# Fitting an antibody around a tryptophan on a DUF3283 protein

A tryptophan sits in the middle of this site, on a helix that also offers small alanines and long, positively charged side chains. The target is a DUF3283 domain-containing protein from Photobacterium swingsii, and the binder is an antibody Fv. Every complex here is a computer model, so the outcomes are predictions too, with nothing measured.

Target sequence: MTISINTLTNSQLRDAKRKAEIWWRAQQAKLKLEKESLSEQEHHLQYSQASKAFHDRIGQIEHELLSRQKKQLRVKPARPLL

Starting design: VH: QVQLQESGPGLVKPSETLSLTCTVSGGSGKIKRQLWGWIRQPPGKGLEWIGSILGTTITFYNPSLKSRVTISVDTSKNQFSLKMNSMTAADTAVYYCARLRLDVSPFEPAVISEYAKYWGQGTLVTVSS VL: QSALTQPPSVSGAPGQRVAISCTGSSANIEDDNYVHWYQQLPRTAPKLLIYGNNKRPSGVPDRFSGSQSGTSASLVITGLQPEDEADYFCQSFDYDLFGLVFGTGTKVTVL

Structure prediction before any mutation:
Amino acid sequence: MTISINTLTNSQLRDAKRKAEIWWRAQQAKLKLEKESLSEQEHHLQYSQASKAFHDRIGQIEHELLSRQKKQLRVKPARPLL
Amino acid sequence: QVQLQESGPGLVKPSETLSLTCTVSGGSGKIKRQLWGWIRQPPGKGLEWIGSILGTTITFYNPSLKSRVTISVDTSKNQFSLKMNSMTAADTAVYYCARLRLDVSPFEPAVISEYAKYWGQGTLVTVSS
Amino acid sequence: QSALTQPPSVSGAPGQRVAISCTGSSANIEDDNYVHWYQQLPRTAPKLLIYGNNKRPSGVPDRFSGSQSGTSASLVITGLQPEDEADYFCQSFDYDLFGLVFGTGTKVTVL
């Protein structure tokens, strides 16, 4: 079950990014373990799919954090009056 | 069936280095294509993962032990080994070798699953003067 | 330092149901990793009992079952037998360790 990234706090998003990096490290280890039992084409396909999944997830998290930073700057008063 | 057997000294003096070997027999037998681990259990207490080795070169160590642990593989003897430096009384435990399984899902859900599928019988290591 | 929390002991009469909880954190028990269980009979090595939250290896009776929800997991033994008297450990992958984290262990006593 996946967690929607737009429901997470900034701290949770940074944690999700760290977890994704650890997931990618584990995935690369698993693919290396399986390399000789797969054809070159199968290995390249699985590696490409895992790499895409990782980079898409990182991109989504980074995009959301940047979007929040932009919203914070736009809604904050120019002068702290209240 | 894969069988694992630990061997090494049962007694180690404080500050010395523990050296254990796990001999792998049975099963499909390609030790360099498997994930192997060391786990310990102090008497009457719980289990602690020490470290793992994937193939012959990729190691993973428990951060609490990393500075004094080395795991290696000897494919010609179908063995993998644990060296742990600077032993103290707190390191007294039963030491198990294990064959681990790592499953990683590429997509929904993105899951990491790692567990000890086969265990050796264990060997007691006592650290005493 | 991180360990999964289990009750120290549970007990039941033969034929009864017992449940063992295993509580972790988002670093080790959540949707993105699975919980495994080991049975350790007296003076023996642990044996894999449940893997992937709820799967039984060949030879494990169906009276053993597992489940996971949130940051917690549960092992249930139905039809408790005298030979089930053992220590039980949960285990998961911990993202901070990049490796295995075990529960504190539960002794099951058959009355």
């Amino acid at each position: 079950m996946t967690i929607s990234i737009n429901t997470l706090t900034n701290s949770q998003l940074r944690d999700a990014k760290r977890k994704a990096e650890i997931w990618w490290r584990a995935q690369q280890a698993k693919l290396k373990l399986e390399k000789e039992s797969l054809s070159e084409q199968e290995h390249h396909l699985q590696y490409s799919q895992a790499s895409k999944a990782f980079h898409d997830r990182i991109g989504q998290i980074e995009h959301e954090l940047l979007s929040r930073q932009k919203k914070q700057l736009r809604v904050k008063p120019a002068r702290p009056l209240l | 069936q894969v069988q694992l057997q630990e061997s090494g000294p049962g007694l180690v003096k404080p500050s010395e280095t523990l050296s254990l070997t796990c001999t792998v027999s049975g099963g499909s037998g390609k030790i360099k294509r498997q994930l192997w681990g060391w786990i310990r259990q102090p008497p009457g207490k719980g289990l602690e993962w020490i470290g793992s080795i994937l193939g012959t070169t990729i190691t993973f160590y428990n951060p609490s032990l990393k500075s004094r642990v080395t795991i290696s593989v000897d494919t010609s003897k179908n063995q993998f080994s644990l060296k742990m430096n600077s032993m103290t009384a707190a390191d007294t435990a039963v030491y198990y070798c294990a064959r681990l399984r790592l499953d990683v899902s590429p997509f929904e859900p993105a899951v990491i699953s790692e567990y000890a599928k086969y265990w050796g019988q264990g060997t007691l290591v006592t650290v005493s003067s | 330092q991180s360990a999964l929390t289990q009750p120290p002991s549970v007990s039941g009469a033969p034929g009864q149901r017992v449940a063992i909880s295993c509580t972790g954190s988002s670093a080790n028990i959540e949707d993105d990793n699975y919980v495994h269980w080991y049975q350790q009979l007296p003076r023996t090595a642990p044996k894999l009992l449940i893997y992937g939250n709820n799967k039984r290896p060949s030879g494990v009776p169906d009276r053993f079952s597992g489940s996971q929800s949130g940051t917690s997991a549960s092992l249930v033994i139905t039809g408790l037998q005298p030979e089930d008297e053992a220590d039980y450990f949960c285990q998961s992958f911990d993202y901070d360790l990049f490796g295995l984290v075990f529960g504190t262990g539960t002794k099951v006593t058959v009355l």

Numbering runs sequentially along each chain, without an antibody numbering scheme. Binder residues carry VH or VL, and all others belong to the target. Each step edits the best design so far, called the parent.

## The central helix and its edges

Problem: How would you describe the impact on binding of VH Glu108 to Asp together with VH Ile112 to Thr?

Solution: Strongly negative, most likely. In the parent's CDR-H3, VH Glu108 has no lasting contact, while VH Ile112 lies against Ile22, Trp23 and Ala26. The variant cannot be placed reliably. A smaller, polar threonine plausibly suits that greasy patch poorly, but the two edits cannot be separated.

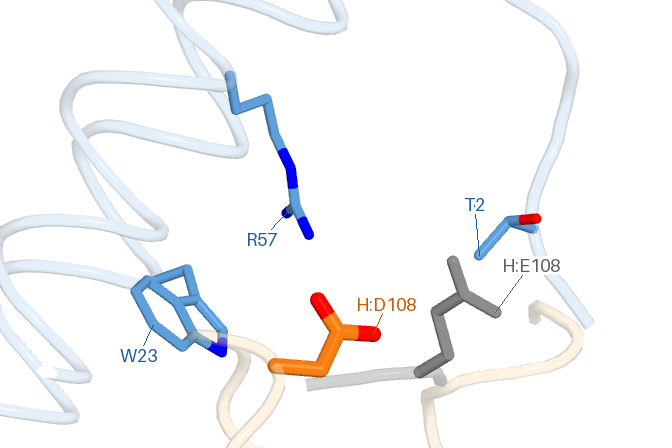
VH Glu108 to Asp on the parent's pose near Thr2, Trp23 and Arg57, with the old side chain gray, the new one orange and the target blue. Each close-up shows one of several predicted models, with close polar atoms joined by dashes; only those that persist from model to model count as bonds in the text.

Problem: Will the target be bound less tightly after VL Phe98 to Trp?

Solution: Yes, much less tightly, the model predicts. VL Phe98, in CDR-L3, rests on Ile22, Arg25 and Ala26. With tryptophan no dependable pose emerges, perhaps because the double ring is too bulky.

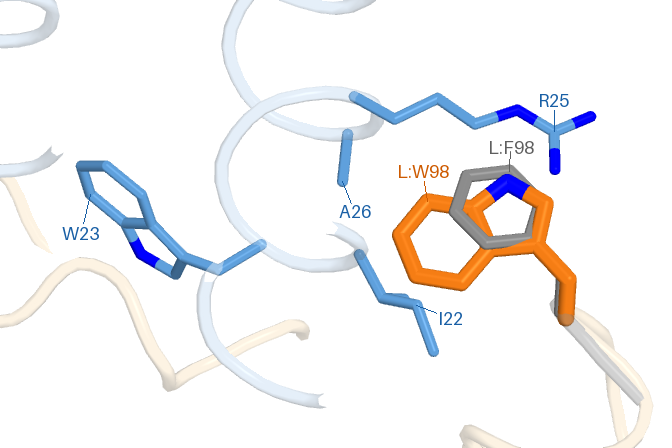
VL Phe98 to Trp on the parent's pose, with Ile22, Trp23, Arg25 and Ala26.

Problem: Does VH Arg33 to Asn give better affinity than the parent has?

Solution: Yes, better predicted affinity. This CDR-H1 arginine forms a salt bridge with Glu36, whereas asparagine only grazes Leu33 and Glu36. Meanwhile VH Phe107 gains contact with Ala20, Trp23 and Arg57. The shorter side chain may let CDR-H3 settle better, outweighing the lost charge pair. This edit is carried forward.

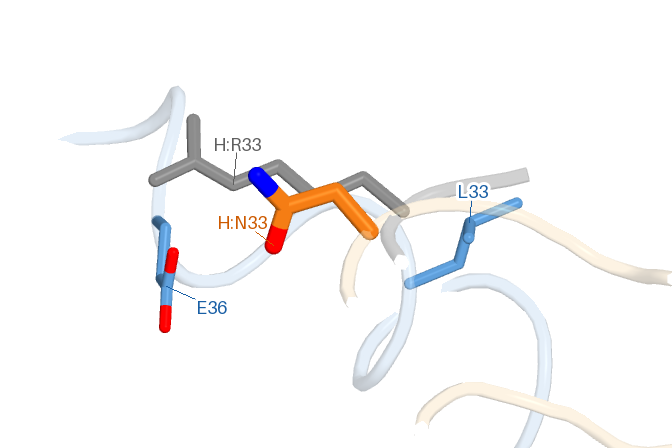
VH Arg33 to Asn, with Leu33 and Glu36.

## CDR-H3 and the neighboring aromatics

Problem: Is VH Val111 to Ser harmful or helpful to the complex?

Solution: Harmful, in the model. Both residues merely brush Trp23, so the contacts do not explain the loss. Branched valine may help CDR-H3 hold its shape.

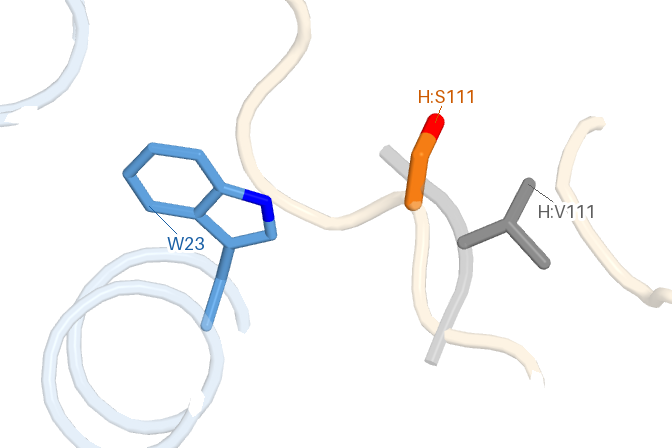
VH Val111 to Ser, with Trp23.

Problem: Weaker or stronger: the binder with VL Phe98 to His?

Solution: Weaker, by prediction. Histidine keeps Ile22 but lets go of Arg25 and Ala26. VH Ile58 and VH Phe60 also lose their partners, although CDR-H3 makes new contacts with Trp23. A smaller, more polar ring probably covers this patch less well.

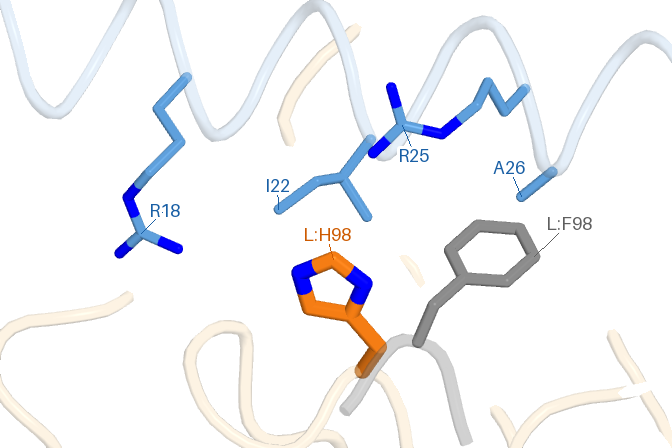
VL Phe98 to His, with Arg18, Ile22, Arg25 and Ala26.

Problem: How does VH Pro106 to Leu affect binding?

Solution: Negligibly, most likely. Proline only skims Trp23, while leucine nestles against Trp23 and Ala50. Next door, however, VH Phe107 loses Ala20, Trp23 and Ala53. One nonpolar contact seems to replace another, and the parent stays.

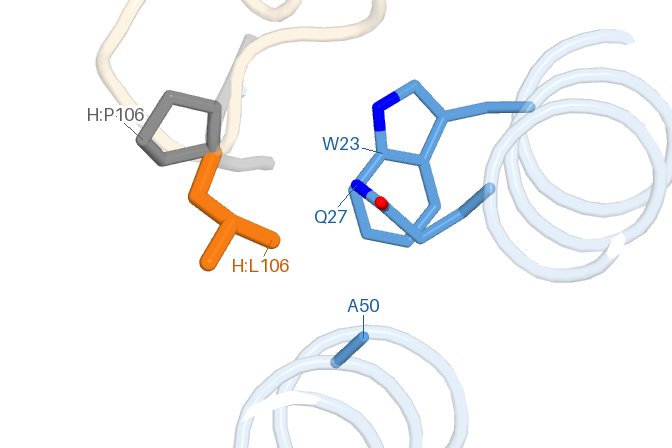
VH Pro106 to Leu, with Trp23, Gln27 and Ala50.

Problem: Will the grip on the target loosen after VH Phe60 to Lys?

Solution: Yes, a large loss is predicted. The CDR-H2 phenylalanine leans on Arg25, and lysine finds no stable partner. A flat ring can lie along an arginine, whereas another positive charge is probably repelled.

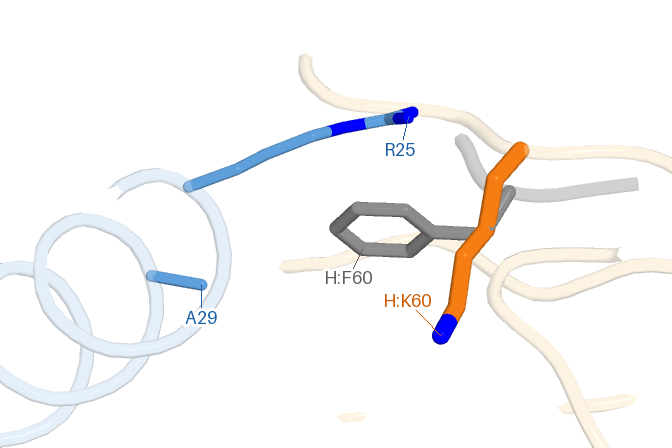
VH Phe60 to Lys, with Arg25 and Ala29.

Problem: Does VL Phe98 to Tyr improve on the parent's affinity?

Solution: No, computed affinity is far poorer. Of the phenylalanine's three partners, tyrosine retains only Ile22, and VH Phe107 slips off Ala20 and Trp23. Alongside tryptophan and histidine, this suggests a spot that needs both phenylalanine's size and its lack of polar groups.

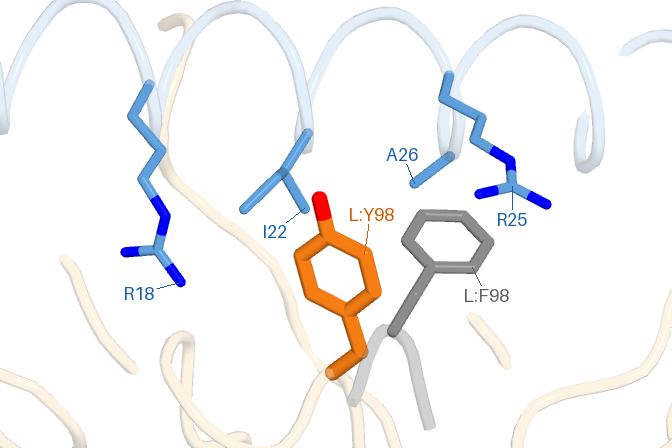
VL Phe98 to Tyr, with Arg18, Ile22, Arg25 and Ala26.

Problem: Does VL Tyr95 to Asn harm or help the complex?

Solution: It is predicted to do severe harm. This CDR-L3 tyrosine lies across Lys19 and Ile22, and without it the model finds no convincing arrangement. Asparagine is probably too short and polar to cover the isoleucine and the lysine's hydrocarbon stem.

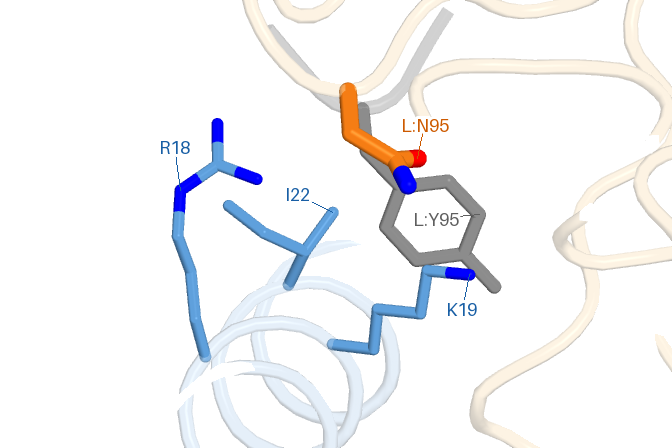
VL Tyr95 to Asn on the parent's pose, with Arg18, Lys19 and Ile22.

Problem: Weaker or stronger: the binder with VH Leu54 to Ile and VH Val104 to Arg?

Solution: Much weaker, the model says. In the parent, VH Leu54 meets Ala29 and Leu33, and VH Val104 sits among Trp23, Ala26, Gln27 and Lys30, with a backbone hydrogen bond to Lys30. The variant has no trustworthy pose. A long positive side chain beside Lys30 is a reasonable suspect, but neither edit is tested alone.

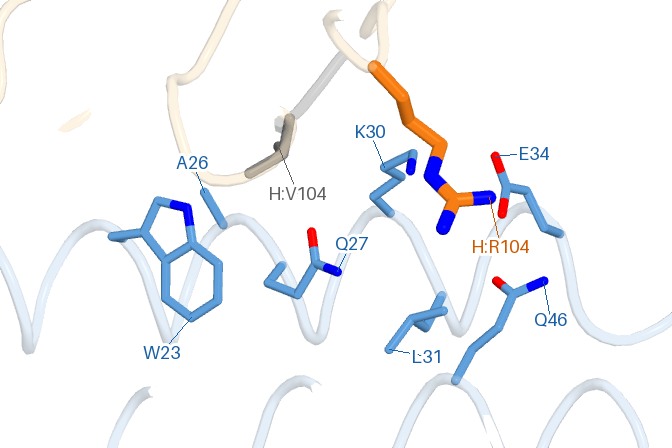
VH Val104 to Arg on the parent's pose, with Trp23, Ala26, Gln27 and Lys30 among the residues shown.

## The Trp23 face and the CDR-H1 flank

Problem: What impact do VH Glu108 to Ser and VH Ala110 to Gly have together?

Solution: Positive, most likely. VH residue 108 trades a glancing contact with Arg57 for a backbone hydrogen bond to Trp23. VH residue 110 stops pressing on Trp23 and just skims it, Lys19 and Ala20. VH Pro109 now meets Trp23, Ala53 and Arg57, while VH Phe107 withdraws. The smaller residues may let the loop refold around the tryptophan. Both share the credit and are carried forward.

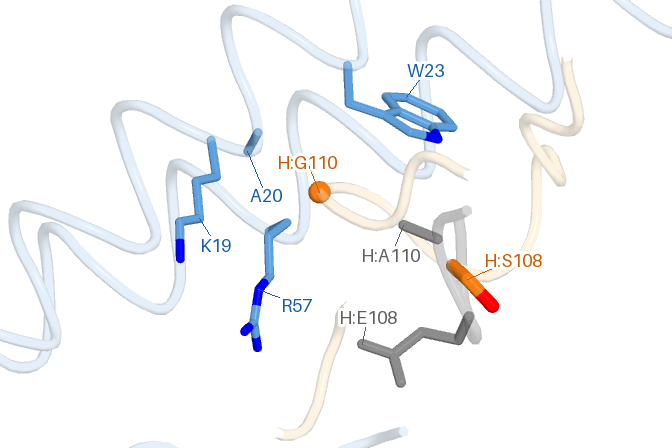
VH Glu108 to Ser and VH Ala110 to Gly, with Lys19, Ala20, Trp23 and Arg57.

Problem: Will the target be held less tightly after VH Lys32 to Gly?

Solution: No, more tightly, by prediction. The lysine grazes Leu33 and Glu36, the glycine only Leu33, and VH Ser108 loses its bond to Trp23. These contacts do not explain the gain, though glycine may relieve strain in CDR-H1. The variant becomes the parent.

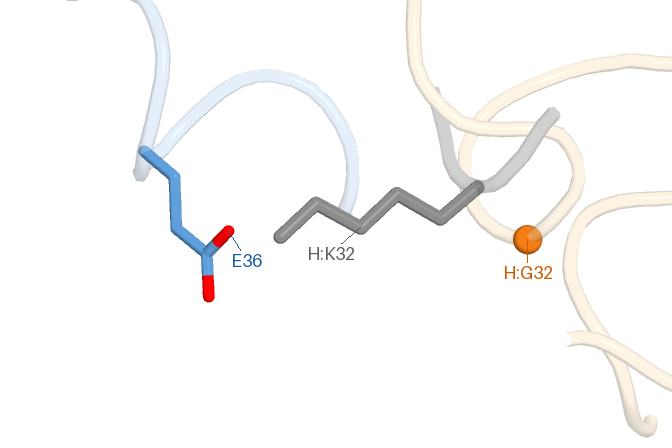
VH Lys32 to Gly, with Glu36.

Problem: Do VH Ser105 to Thr and VH Pro109 to Arg raise affinity above the parent's?

Solution: No, predicted affinity is poorer. Threonine preserves the backbone bond to Trp23, but arginine holds none of the proline's contacts with Trp23, Ala53 and Arg57. The pose moves, bringing VH Leu54 onto Ala29 and breaking the salt bridge from VL Asp32 to Lys19. Losing the proline looks the likelier cause, though it is not isolated.

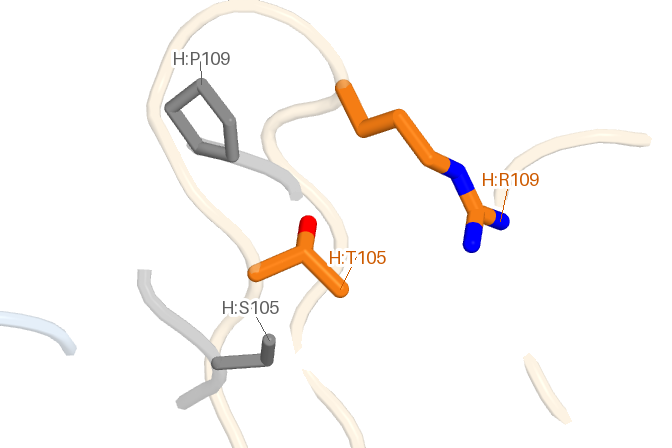
VH Ser105 to Thr and VH Pro109 to Arg, with the parent laid onto the new pose and no target residue close enough to draw.

Problem: Is VH Gly110 to Ser harmful or helpful?

Solution: Very harmful, in the model. Serine brushes Lys19, Ala20 and Trp23 as glycine does, and adds Arg57. Despite some new contacts elsewhere, VH Val104 loses its backbone bond to Gln27, VL Asp31 leaves Ile3, and VL Asp32 parts from Lys19. This version of the loop may need glycine's flexibility or lack of bulk.

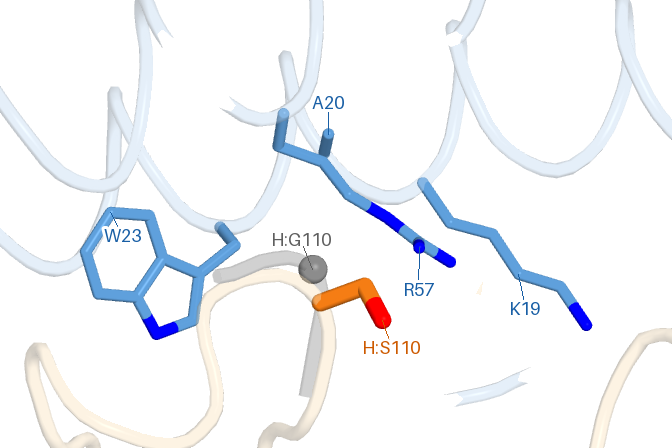
VH Gly110 to Ser, with Lys19, Ala20, Trp23 and Arg57.

Problem: Weaker or stronger: the binder with VH Ser105 to Asp and VH Val111 to Ser?

Solution: Weaker, as computed. Aspartate keeps the backbone bond to Trp23, but the one VH Val111 makes in this parent fades to a light touch. VH Pro109 gains Phe54, while VH Val104 loses its bond to Gln27. The valine edit has already hurt on its own, so the aspartate need not be responsible.

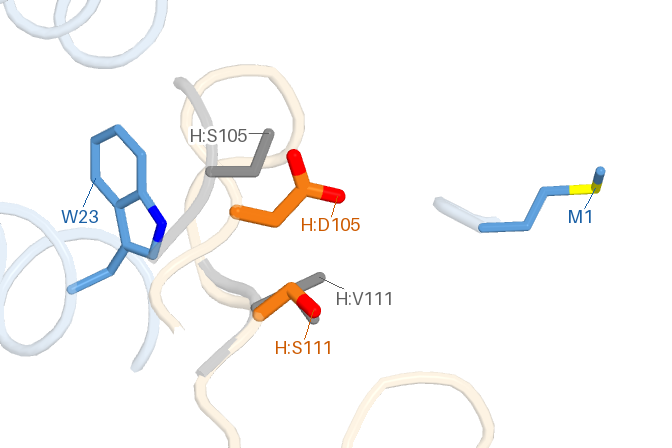
VH Ser105 to Asp and VH Val111 to Ser, with Met1 and Trp23.

Problem: What is the impact of VH Pro106 to Asn with VH Gly110 to Tyr?

Solution: Strongly negative, most likely. Asparagine exchanges the proline's contacts with Gln49 and Ala50 for a hydrogen bond to Gln27. Tyrosine presses against Trp23 and Arg57, where glycine takes little room. The binder shifts, and VH Pro109 loses Trp23 and Ala53. The ring may crowd out that proline, although either edit could contribute.

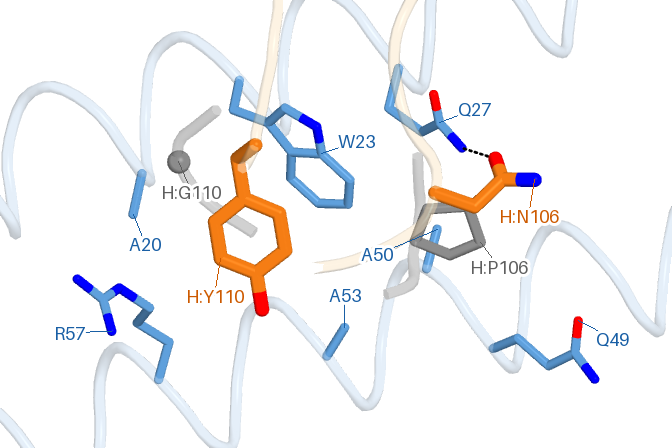
VH Pro106 to Asn and VH Gly110 to Tyr, with Trp23, Gln27, Gln49, Ala50 and Arg57 among the residues shown.

Problem: Will binding be less tight after VH Gly29 to Arg?

Solution: No, about equally tight in the model. Neither residue keeps contact with the target, so this CDR-H1 position probably has room to spare. The parent stays.

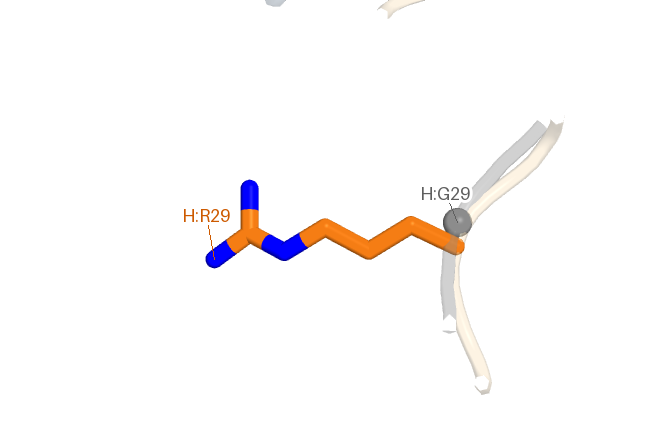
VH Gly29 to Arg, with no target residue close enough to draw.

Problem: Does VH Val104 to Ile give better affinity than the parent has?

Solution: No, predicted affinity is about equal. Isoleucine keeps Trp23, Gln27 and Lys30 and adds Ala26, while VH Pro109 reaches Phe54, but the backbone bond to Gln27 is absent. The changes seem to cancel, and valine is retained.

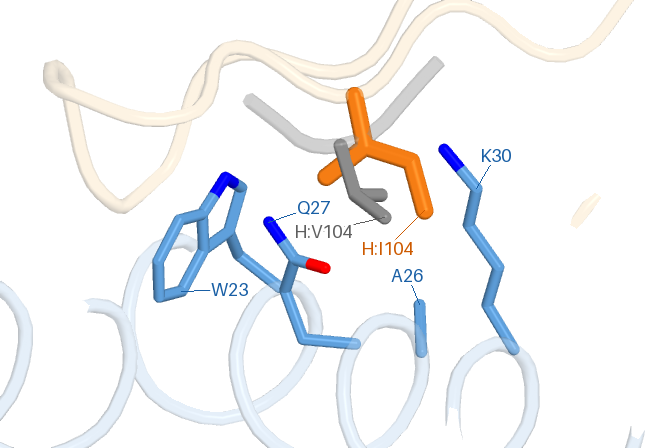
VH Val104 to Ile, with Trp23, Ala26, Gln27 and Lys30.

## The whole interface

The best design carries VH Lys32 to Gly, VH Arg33 to Asn, VH Glu108 to Ser and VH Ala110 to Gly. It is predicted to bind far better than the start, with moderate confidence in the modeled interface.

Final design: VH: QVQLQESGPGLVKPSETLSLTCTVSGGSGKIGNQLWGWIRQPPGKGLEWIGSILGTTITFYNPSLKSRVTISVDTSKNQFSLKMNSMTAADTAVYYCARLRLDVSPFSPGVISEYAKYWGQGTLVTVSS VL: QSALTQPPSVSGAPGQRVAISCTGSSANIEDDNYVHWYQQLPRTAPKLLIYGNNKRPSGVPDRFSGSQSGTSASLVITGLQPEDEADYFCQSFDYDLFGLVFGTGTKVTVL

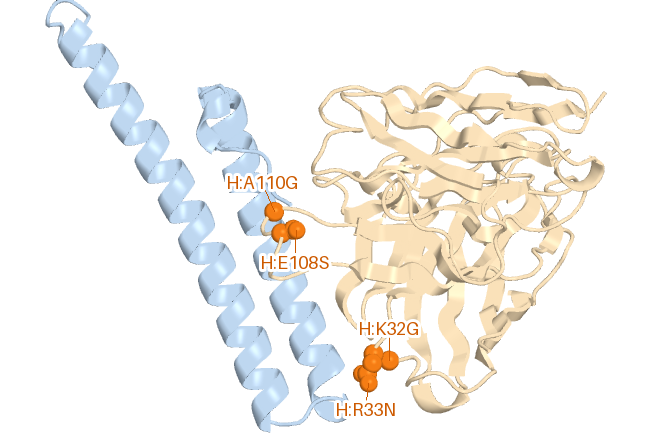
The final complex, with the target pale blue, the binder pale orange and side chains that differ from the start as orange spheres.

The predictions favor a CDR-H3 that wraps Trp23 with compact nonpolar side chains: valine or isoleucine at VH 104, along with VH Pro109 and VH Ile112. VH Ser105 and VH Val111 add backbone hydrogen bonds to the tryptophan. Small residues suit this loop, with VH Ser108 paired with VH Gly110, and shorter side chains also do better at VH 32 and VH 33.

Around Ile22, the models favor the rings of VL Tyr95 and VL Phe98, flanked by VL Asp32 and VL Asp96 pairing with Lys19 and Arg18. VH Phe60 is also worth keeping, though it is not among the final model's main contacts.

They argue against larger or more polar rings at VL 98, asparagine at VL 95, lysine at VH 60, serine at VH 111 and enlarging VH Gly110. Added positive charge near this basic surface looks risky, and an extra contact is worth little if it unseats the loop around Trp23.